# Designing a minibinder for a YdhG-like protein

The target is a YdhG-like domain-containing protein from Alloscardovia.

Target sequence: MDFLPDDFAEYLEGSRVPDTTRELLREVLSWMCATHPELETRIAWNQPMFTHHGTFIAGFSASSKHLSFAPEVPVLEQLRSAFSERGYKCLKKTVNLPLSLSLPFDLLDEAVAAQMELKKDVTSFWLPSAK

Starting binder sequence: SREEVRRRILEKLEREYEELVREGEEDEFEDYVWELKQEYDEKYEKEFNEAMEEFLEEVERRR

Folding the sequences together gives this model.
């Protein structure tokens, strides 16, 4: 049940993941796989990503002091105040998940649900922008 | 061409890294990388990956 896909396990042990945040990344990726088994998993664009019907739902990257969680802009804007009020720094495309705070599993759930609804009829990998 | 796309991505990474790191904004660089991915059709994922790999090797050489 806590099995990670082979490519995520290999990514976690690779040189792209800092030692300081590797276990936090393992924790959130394992949680995503266990909680959202309907999502496909892949290493895409050099990052662990979760997709549904070929479209991007969520992704994570790791720096030495925090992870970055990436939904897409409309969902991030929907949840920005909820993340910010709990102390998570929100940038333009990402939310920092620092070592100093517990993982915000409830907000990650909300972000996944919002992404799936937003992208239910989207056929491209990324959400089409206002173009 | 695909080679032109790859080189353009690398140039953008190098330019933004120098600017943001000079200003002490390394987390803004990671955010920029997520933005950059989304500027390209998925058929250019390979070119993005190759440019990123070359960029990271360059950063390691300079440290």
């Amino acid at each position: 049940m806590d099995f990670l896909p082979d490519d995520f396990a290999e990514y976690l042990e690779g040189s792209r993941v800092p030692d300081t945040t590797r276990e936090l990344l393992r924790e959130v990726l394992s949680w995503m796989c266990a909680t959202h088994p309907e999502l496909e998993t892949r290493i895409a664009w050099n990052q662990p990503m979760f997709t549904h019907h070929g479209t991007f739902i969520a992704g994570f990257s790791a720096s030495s002091k925090h992870l970055s969680f990436a939904p897409e802009v409309p969902v991030l804007e929907q949840l920005r105040s909820a993340f910010s009020e709990r102390g998570y720094k929100c940038l333009k495309k990402t939310v920092n998940l620092p070592l100093s705070l517990s993982l915000p599993f409830d907000l990650l759930d909300e972000a996944v649900a919002a992404q799936m609804e937003l992208k239910k009829d989207v056929t491209s990998f990324w959400l089409p922008s206002a173009k | 061409s695909r080679e032109e796309v790859r080189r353009r991505i690398l140039e953008k990474l190098e330019r933004e890294y120098e600017e943001l790191v000079r200003e002490g904004e390394e987390d803004e660089f990671e955010d920029y990388v997520w933005e950059l991915k989304q500027e390209y059709d998925e058929k250019y994922e390979k070119e993005f990956n190759e440019a990123m790999e070359e960029f990271l090797e360059e950063v390691e050489r300079r440290r």

All structures and binding effects here are model predictions, not experimental findings.

## The binder's second helix and the loop that follows

Problem: Indicate whether E14R + D41G is predicted to raise, lower or preserve binding relative to the starting design.

Solution: Raises it, making this design the running best. Position 14, in helix 1, has no lasting target contact, and G41, like D41, only grazes target W45. Nearby, binder K37 shifts its backbone hydrogen bond from target W126 to W45, and binder E42 settles against W45. Glycine may let the loop adjust, though neither mutation is tested alone.

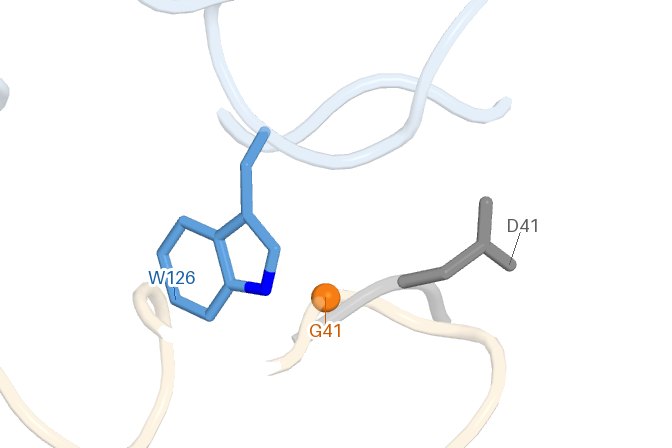
D41G near target W126, with the old side chain gray, the new one orange and target residues blue. Dashes in these pictures mark polar contacts in a single prediction; the discussion ignores those that don't recur across predictions.

Problem: True or false: D27S + D31Q + W34R is predicted to bind less tightly than the running best.

Solution: True, far less tightly. Binder D27 had a salt bridge to target K89, D31 hydrogen-bonded to the target's K92–T94 backbone, and W34 lay among target M49, F56 and A70. The variant cannot be placed reliably, so its contacts are unknown. Charged arginine probably suits that largely nonpolar patch poorly.

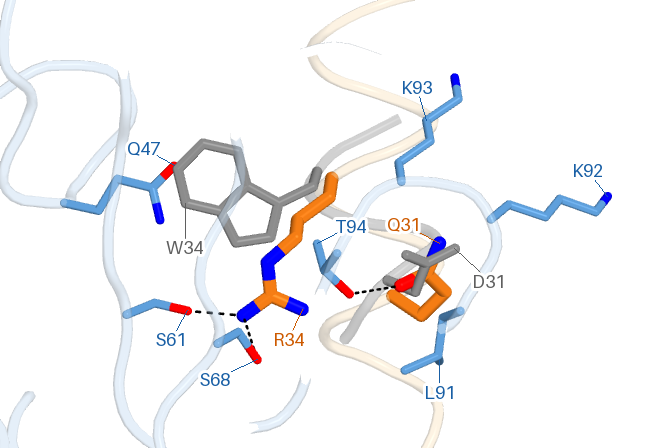
W34R and D31Q with target Q47, S61 and L91–T94.

Problem: True or false: relative to the running best, E30V + K37R + E42D is expected to favor binding.

Solution: False; it is expected to disfavor binding. V30 cannot make glutamate's hydrogen bond to target S61. R37 stays against target W45 and W126 but leaves M49, while the shorter D42 loses target W45 and F125. Any of these losses could contribute.

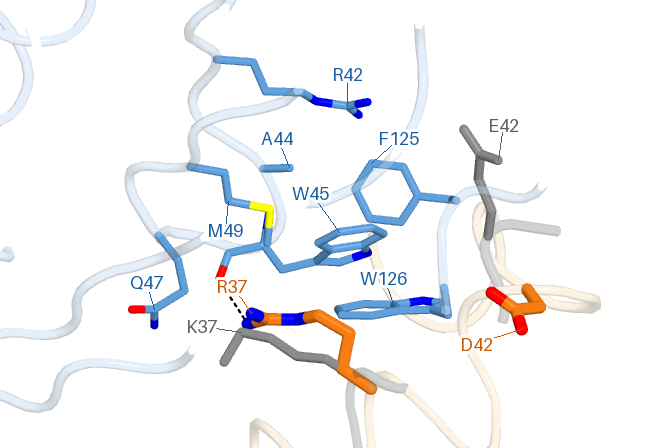
K37R and E42D with target W45, M49, F125 and W126.

Problem: Assume E30Y + K37I + E53Q is introduced. Is binding predicted to drop?

Solution: No, it is predicted to rise, and all three mutations are carried forward. Y30 rests against target S61 in place of the hydrogen bond, so that bond appears dispensable. I37 gives up target Q47 and M49 but keeps W45 and W126, whose rings may prefer a nonpolar neighbour to lysine. Position 53, in helix 3, stays marginal, brushing target N46 instead of R16.

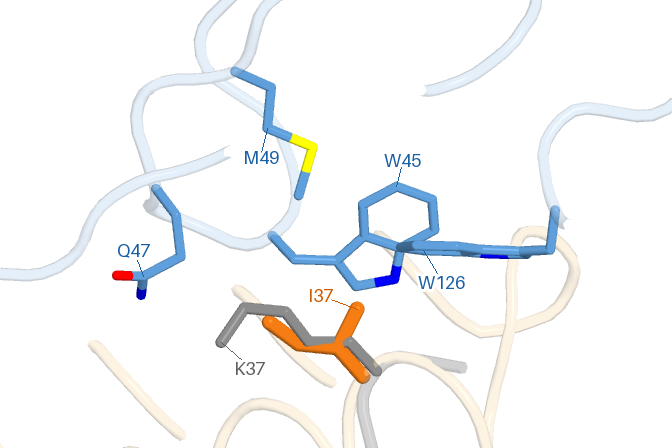
K37I with target W45, Q47, M49 and W126.

## The third helix and the target's W45 loop

Problem: State whether E25K + Y32F + M52Y is predicted to be favourable or unfavourable for binding.

Solution: Favourable, and this becomes the running best. Positions 25 and 32 make no consistent target contact before or after. Y52 keeps methionine's contact with target N46 and adds a hydrogen bond to target Q47, which methionine is poorly equipped to form. That is a plausible source of the gain, though the other mutations could act indirectly.

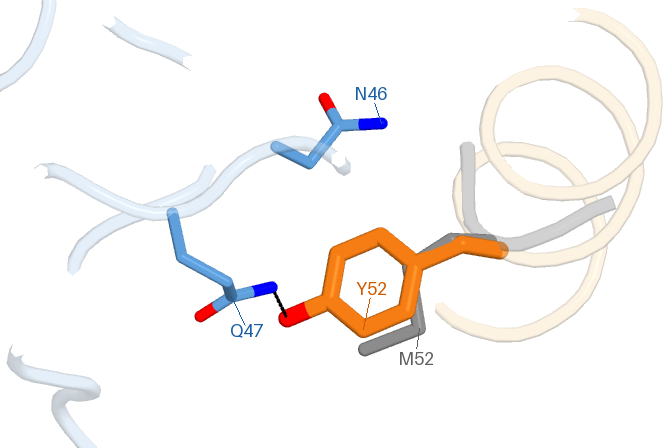
M52Y with target N46 and Q47.

Problem: Indicate whether E42L + E45V + N49H is predicted to raise, lower or preserve binding.

Solution: Lowers it sharply. L42 keeps the contacts with target W45 and F125. However, V45 loses the salt bridge to target R42 and the hydrogen bond to W45's backbone, and H49 loses asparagine's hydrogen bonds to target N46. Binder Y52 also stops bonding to target Q47, suggesting that helix 3 loosens its polar grip.

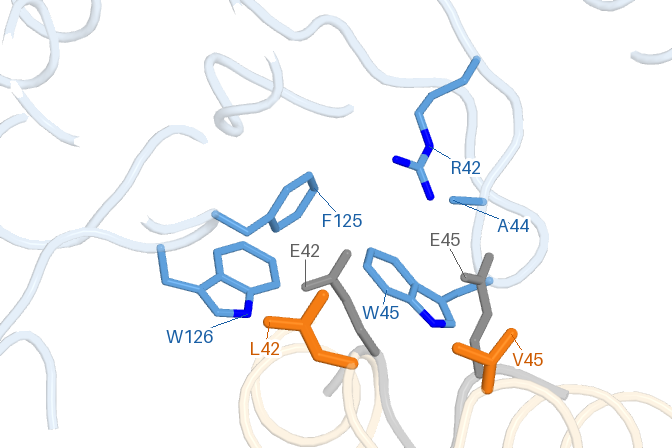
E45V and E42L with target R42, W45 and F125.

## The central patch and its flanks

Problem: True or false: Y30G + W34F + E42L is predicted to bind less tightly than the running best.

Solution: True, it binds less tightly in the model. G30 has no side chain to cover target S61 and S63, while L42 keeps glutamate's partners. F34 still meets target F56 and A70 but loses Q47, M49 and G59. Lacking tryptophan's ring NH, it also drops the hydrogen bond to target S61.

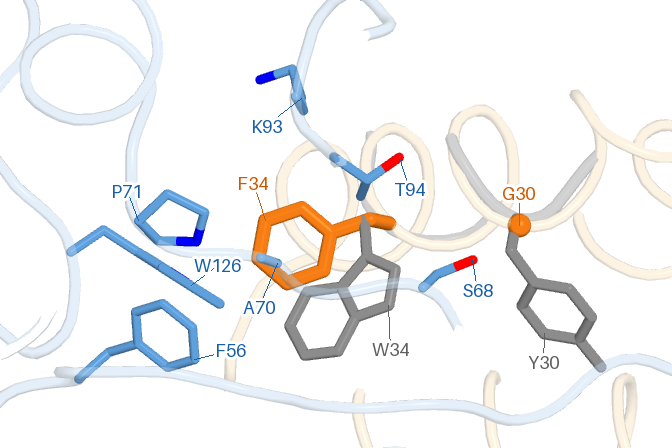
W34F and Y30G with target F56, S68, A70 and T94.

Problem: True or false: relative to the running best, W34F + F48R + L56Q is expected to favor binding.

Solution: False; it is expected to disfavor binding strongly. F34 again loses target M49 and the S61 hydrogen bond. R48 still touches target W45 but replaces an aromatic ring with a charge, and Q56 only skims target R16, which leucine lay against. The steeper fall suggests that the helix 3 mutations add a cost of their own.

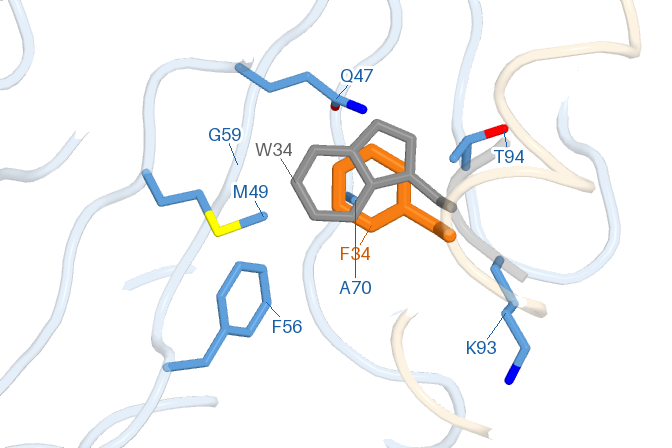
W34F with target Q47, M49, F56, A70 and T94.

Problem: Assume D31W + F48W + N49W is introduced. Is binding predicted to drop?

Solution: Yes, it is predicted to drop steeply. No dependable binding arrangement emerges. Binder D31 had bonded to the target's K92–T94 backbone, F48 touched target W45, and N49 bonded to target N46. Tryptophan is probably too bulky to replace those small polar residues, and it cannot accept hydrogen bonds as they do.

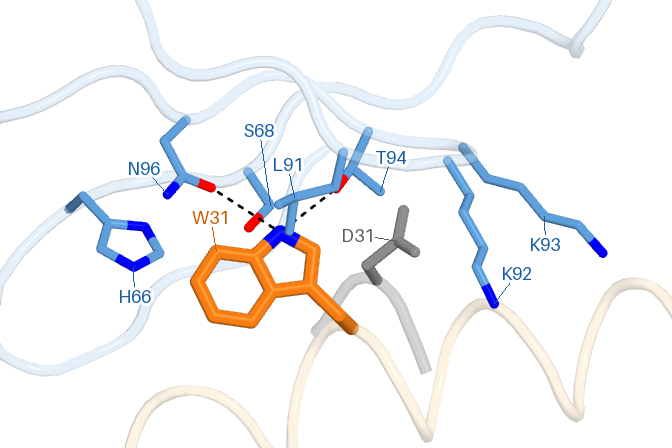
D31W with target H66, L91–T94 and N96.

Problem: State whether D27Y + D31T + Y52T is predicted to be favourable or unfavourable for binding.

Solution: Strongly unfavourable. T31 retains the hydrogen bonds to target K92–T94, but Y27 loses the salt bridge to target K89, as does neighbouring binder E28. T52 bonds to target N46 instead of Q47. Removing two acids beside target K89, K92 and K93 may be costly even when hydrogen bonds survive.

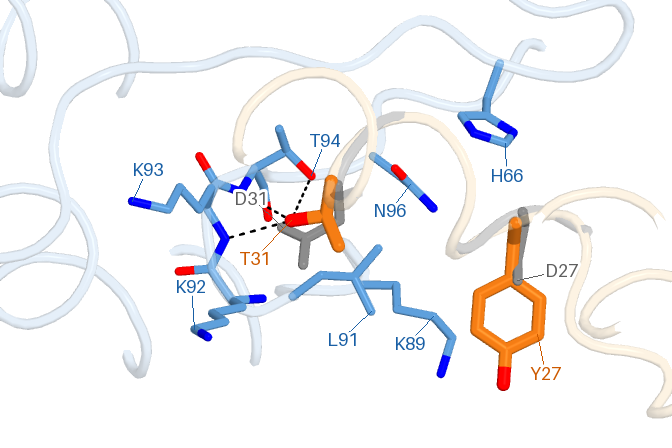
D31T and D27Y with target K89, L91–T94 and N96.

## Contacts toward target K93, R16 and S61

Problem: Indicate whether Q38A + Q53M is predicted to raise, lower or preserve binding.

Solution: Roughly preserves it, so the running best stands. A38 gives up most of glutamine's contact with target K93 and W126. M53 lies against target R16 and N46 without the hydrogen bond to N46 that Q53 makes in the running best. Neither glutamine looks essential.

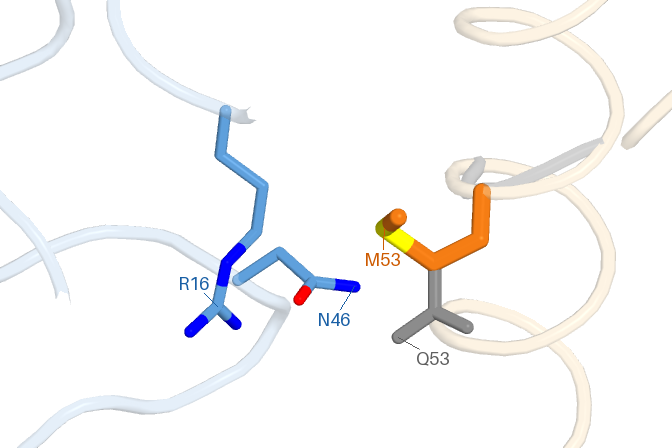
Q53M with target R16 and N46.

Problem: True or false: Y30L + Q53L + E60D is predicted to bind less tightly than the running best.

Solution: False; predicted binding is roughly equal, and the mutations are not kept. L30 covers target S61 and S63 as tyrosine does, and also reaches A62 and S68, so a ring seems unnecessary. L53 trades its hydrogen bond for simple contact with target N46, and position 60 stays off the interface. Binder Y52's bond to target Q47 disappears without evident cost.

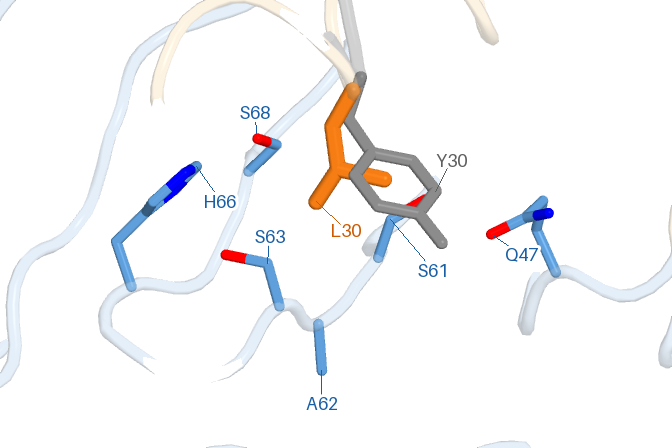
Y30L with target S61, A62, S63 and S68.

Problem: True or false: relative to the running best, W34A + E42I + Q53G is expected to favor binding.

Solution: False; it is expected to disfavor binding. A34 vacates tryptophan's patch and touches only target K93. I42 keeps target W45 and F125 and adds W126, while G53 nearly leaves target R16. Binder Y30 gains a hydrogen bond to target Q47, which may soften the loss of the large ring.

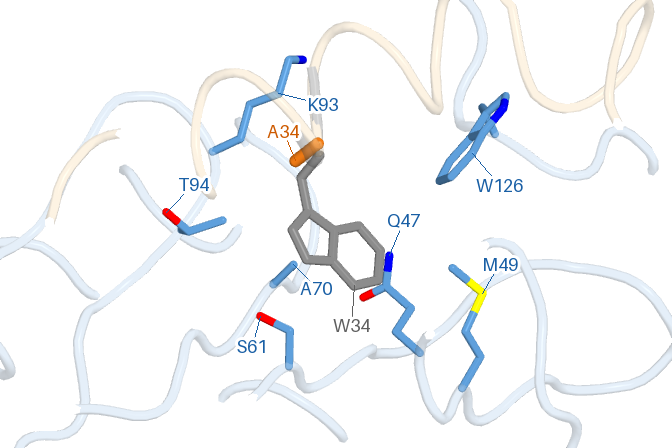
W34A with target Q47, M49, S61, A70 and K93.

## Around target W45, W126 and R16

Problem: Assume V33I + I37M + E45K is introduced. Is binding predicted to drop?

Solution: No, it is predicted to stay about level, and the running best is retained. I33 loses a faint contact with target Q47, while nonpolar M37 keeps target W45 and W126 and adds Q47. K45 still touches target W45 but loses the R42 salt bridge and the backbone hydrogen bond. Those bonds are either dispensable or compensated, so their loss may not explain the earlier fall with E45V.

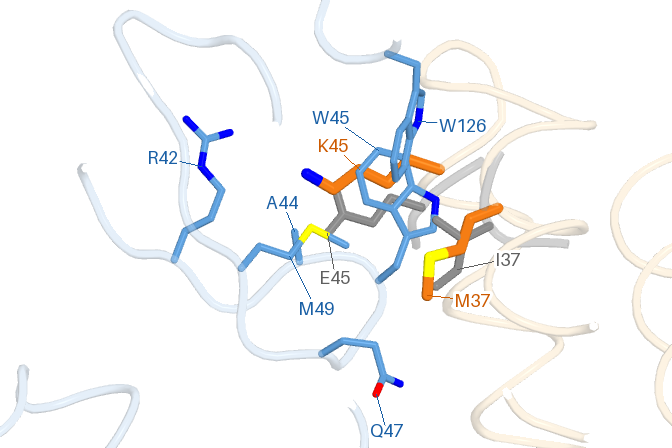
I37M and E45K with target R42, W45, Q47 and W126.

Problem: State whether I37N + E42K + L56I is predicted to be favourable or unfavourable for binding.

Solution: Very unfavourable. N37 still touches target W45 and W126, but offers their rings a short polar side chain. K42 loses target F125 and brings a positive charge close to target R42, where repulsion is likely. I56 no longer holds contact with target R16.

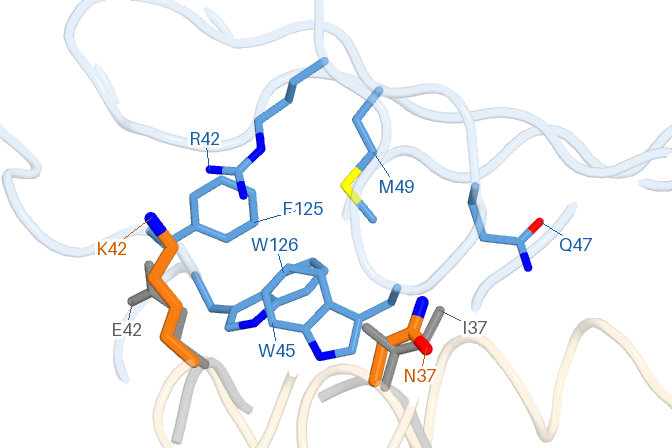
I37N and E42K with target R42, W45, F125 and W126.

Problem: Indicate whether Q53G + L56T + E60R is predicted to raise, lower or preserve binding.

Solution: Preserves it, near enough, and the running best is unchanged. G53 loses the hydrogen bond to target N46, both G53 and T56 merely brush target R16, and position 60 remains out of contact. This end of helix 3 seems to contribute little, which points to the partner mutations in the earlier L56Q and L56I designs.

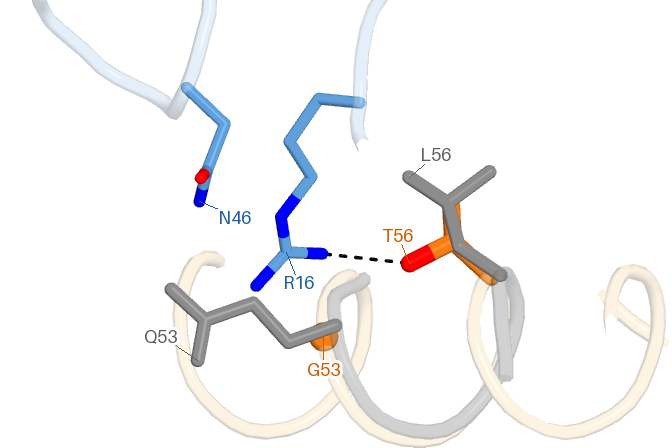
Q53G and L56T with target R16 and N46.

## The second helix along target K89–T94

Problem: True or false: D27N + D31L + E35D is predicted to bind less tightly than the running best.

Solution: True, much less tightly. The model finds no trustworthy placement, so only the old contacts offer clues. N27 lacks the charge that paired with target K89, L31's side chain cannot hydrogen-bond to target K92–T94, and D35 may be too short for glutamate's salt bridge to K92.

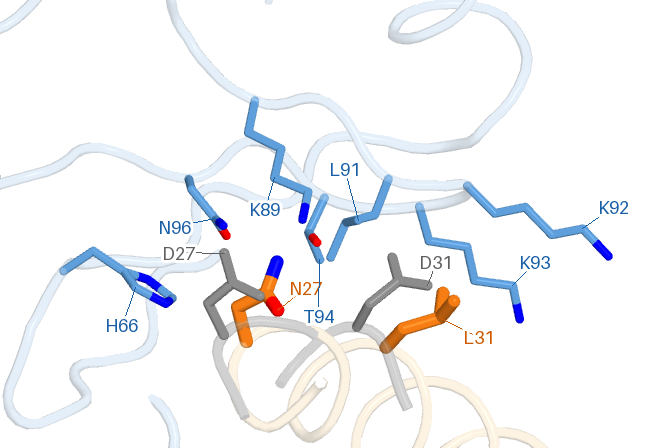
D31L and D27N with target K89, L91–T94 and N96.

Problem: True or false: relative to the running best, D31Y + W34R + G41L is expected to favor binding.

Solution: False; it is expected to disfavor binding heavily. The bound position is again uncertain. Y31 puts a bulky ring where aspartate bonded to the target backbone, and R34 brings charge to the patch around target M49 and F56. L41 may crowd the loop where glycine's backbone bonded to target W45.

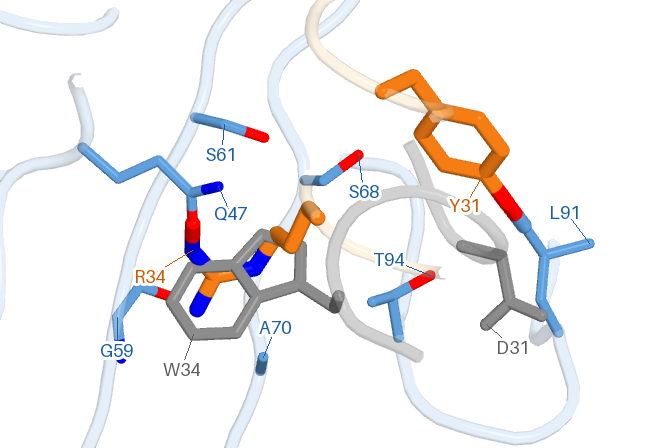
W34R and D31Y with target Q47, S61, A70, L91 and T94.

## What the target wants from a binder

The best design overall carries E14R + E25K + E30Y + Y32F + K37I + D41G + M52Y + E53Q and is predicted to bind far better than the start, with a confidently modelled interface.

Final binder sequence: SREEVRRRILEKLRREYEELVREGKEDEFYDFVWELIQEYGEKYEKEFNEAYQEFLEEVERRR

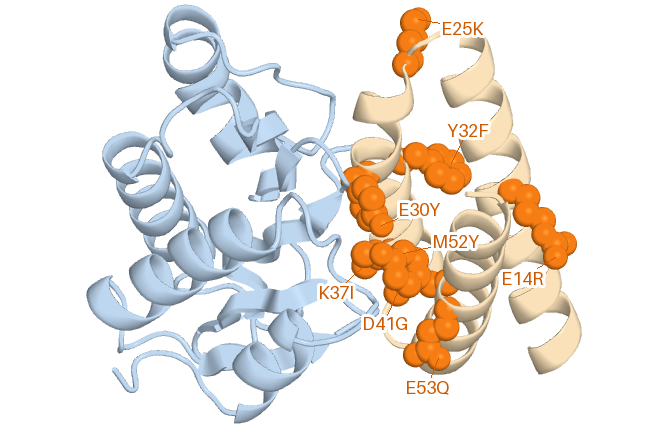
The final complex, with the target pale blue, the binder pale orange and side chains that differ from the start as orange spheres.

Because mutations come in groups, each preference is an inference. At the centre, the predictions favor binder W34, covering target M49, F56 and A70 and hydrogen-bonding to S61. They also favor acids facing the target's lysines: D27 and E28 at K89, E35 at K92, and a compact D31 along the K92–T94 backbone. Every design that replaces D31 or W34 fares worse.

Around target W45 and W126, the predictions favor isoleucine or methionine at binder position 37, G41 and E42 in the loop, and F48. Binder N49 and Y52 supply hydrogen bonds to target N46 and Q47, though the latter bond is not indispensable. Tyrosine or leucine suits position 30, over target S61 and S63. Binder positions 33, 38, 53, 56 and 60 appear tolerant, and position 45 accepts lysine in the one combination tried.

The predictions argue against bulk at binder position 31, a smaller or charged residue at 34, stripping the acids near target K89, asparagine at 37, and a positive charge at 42 beside target R42.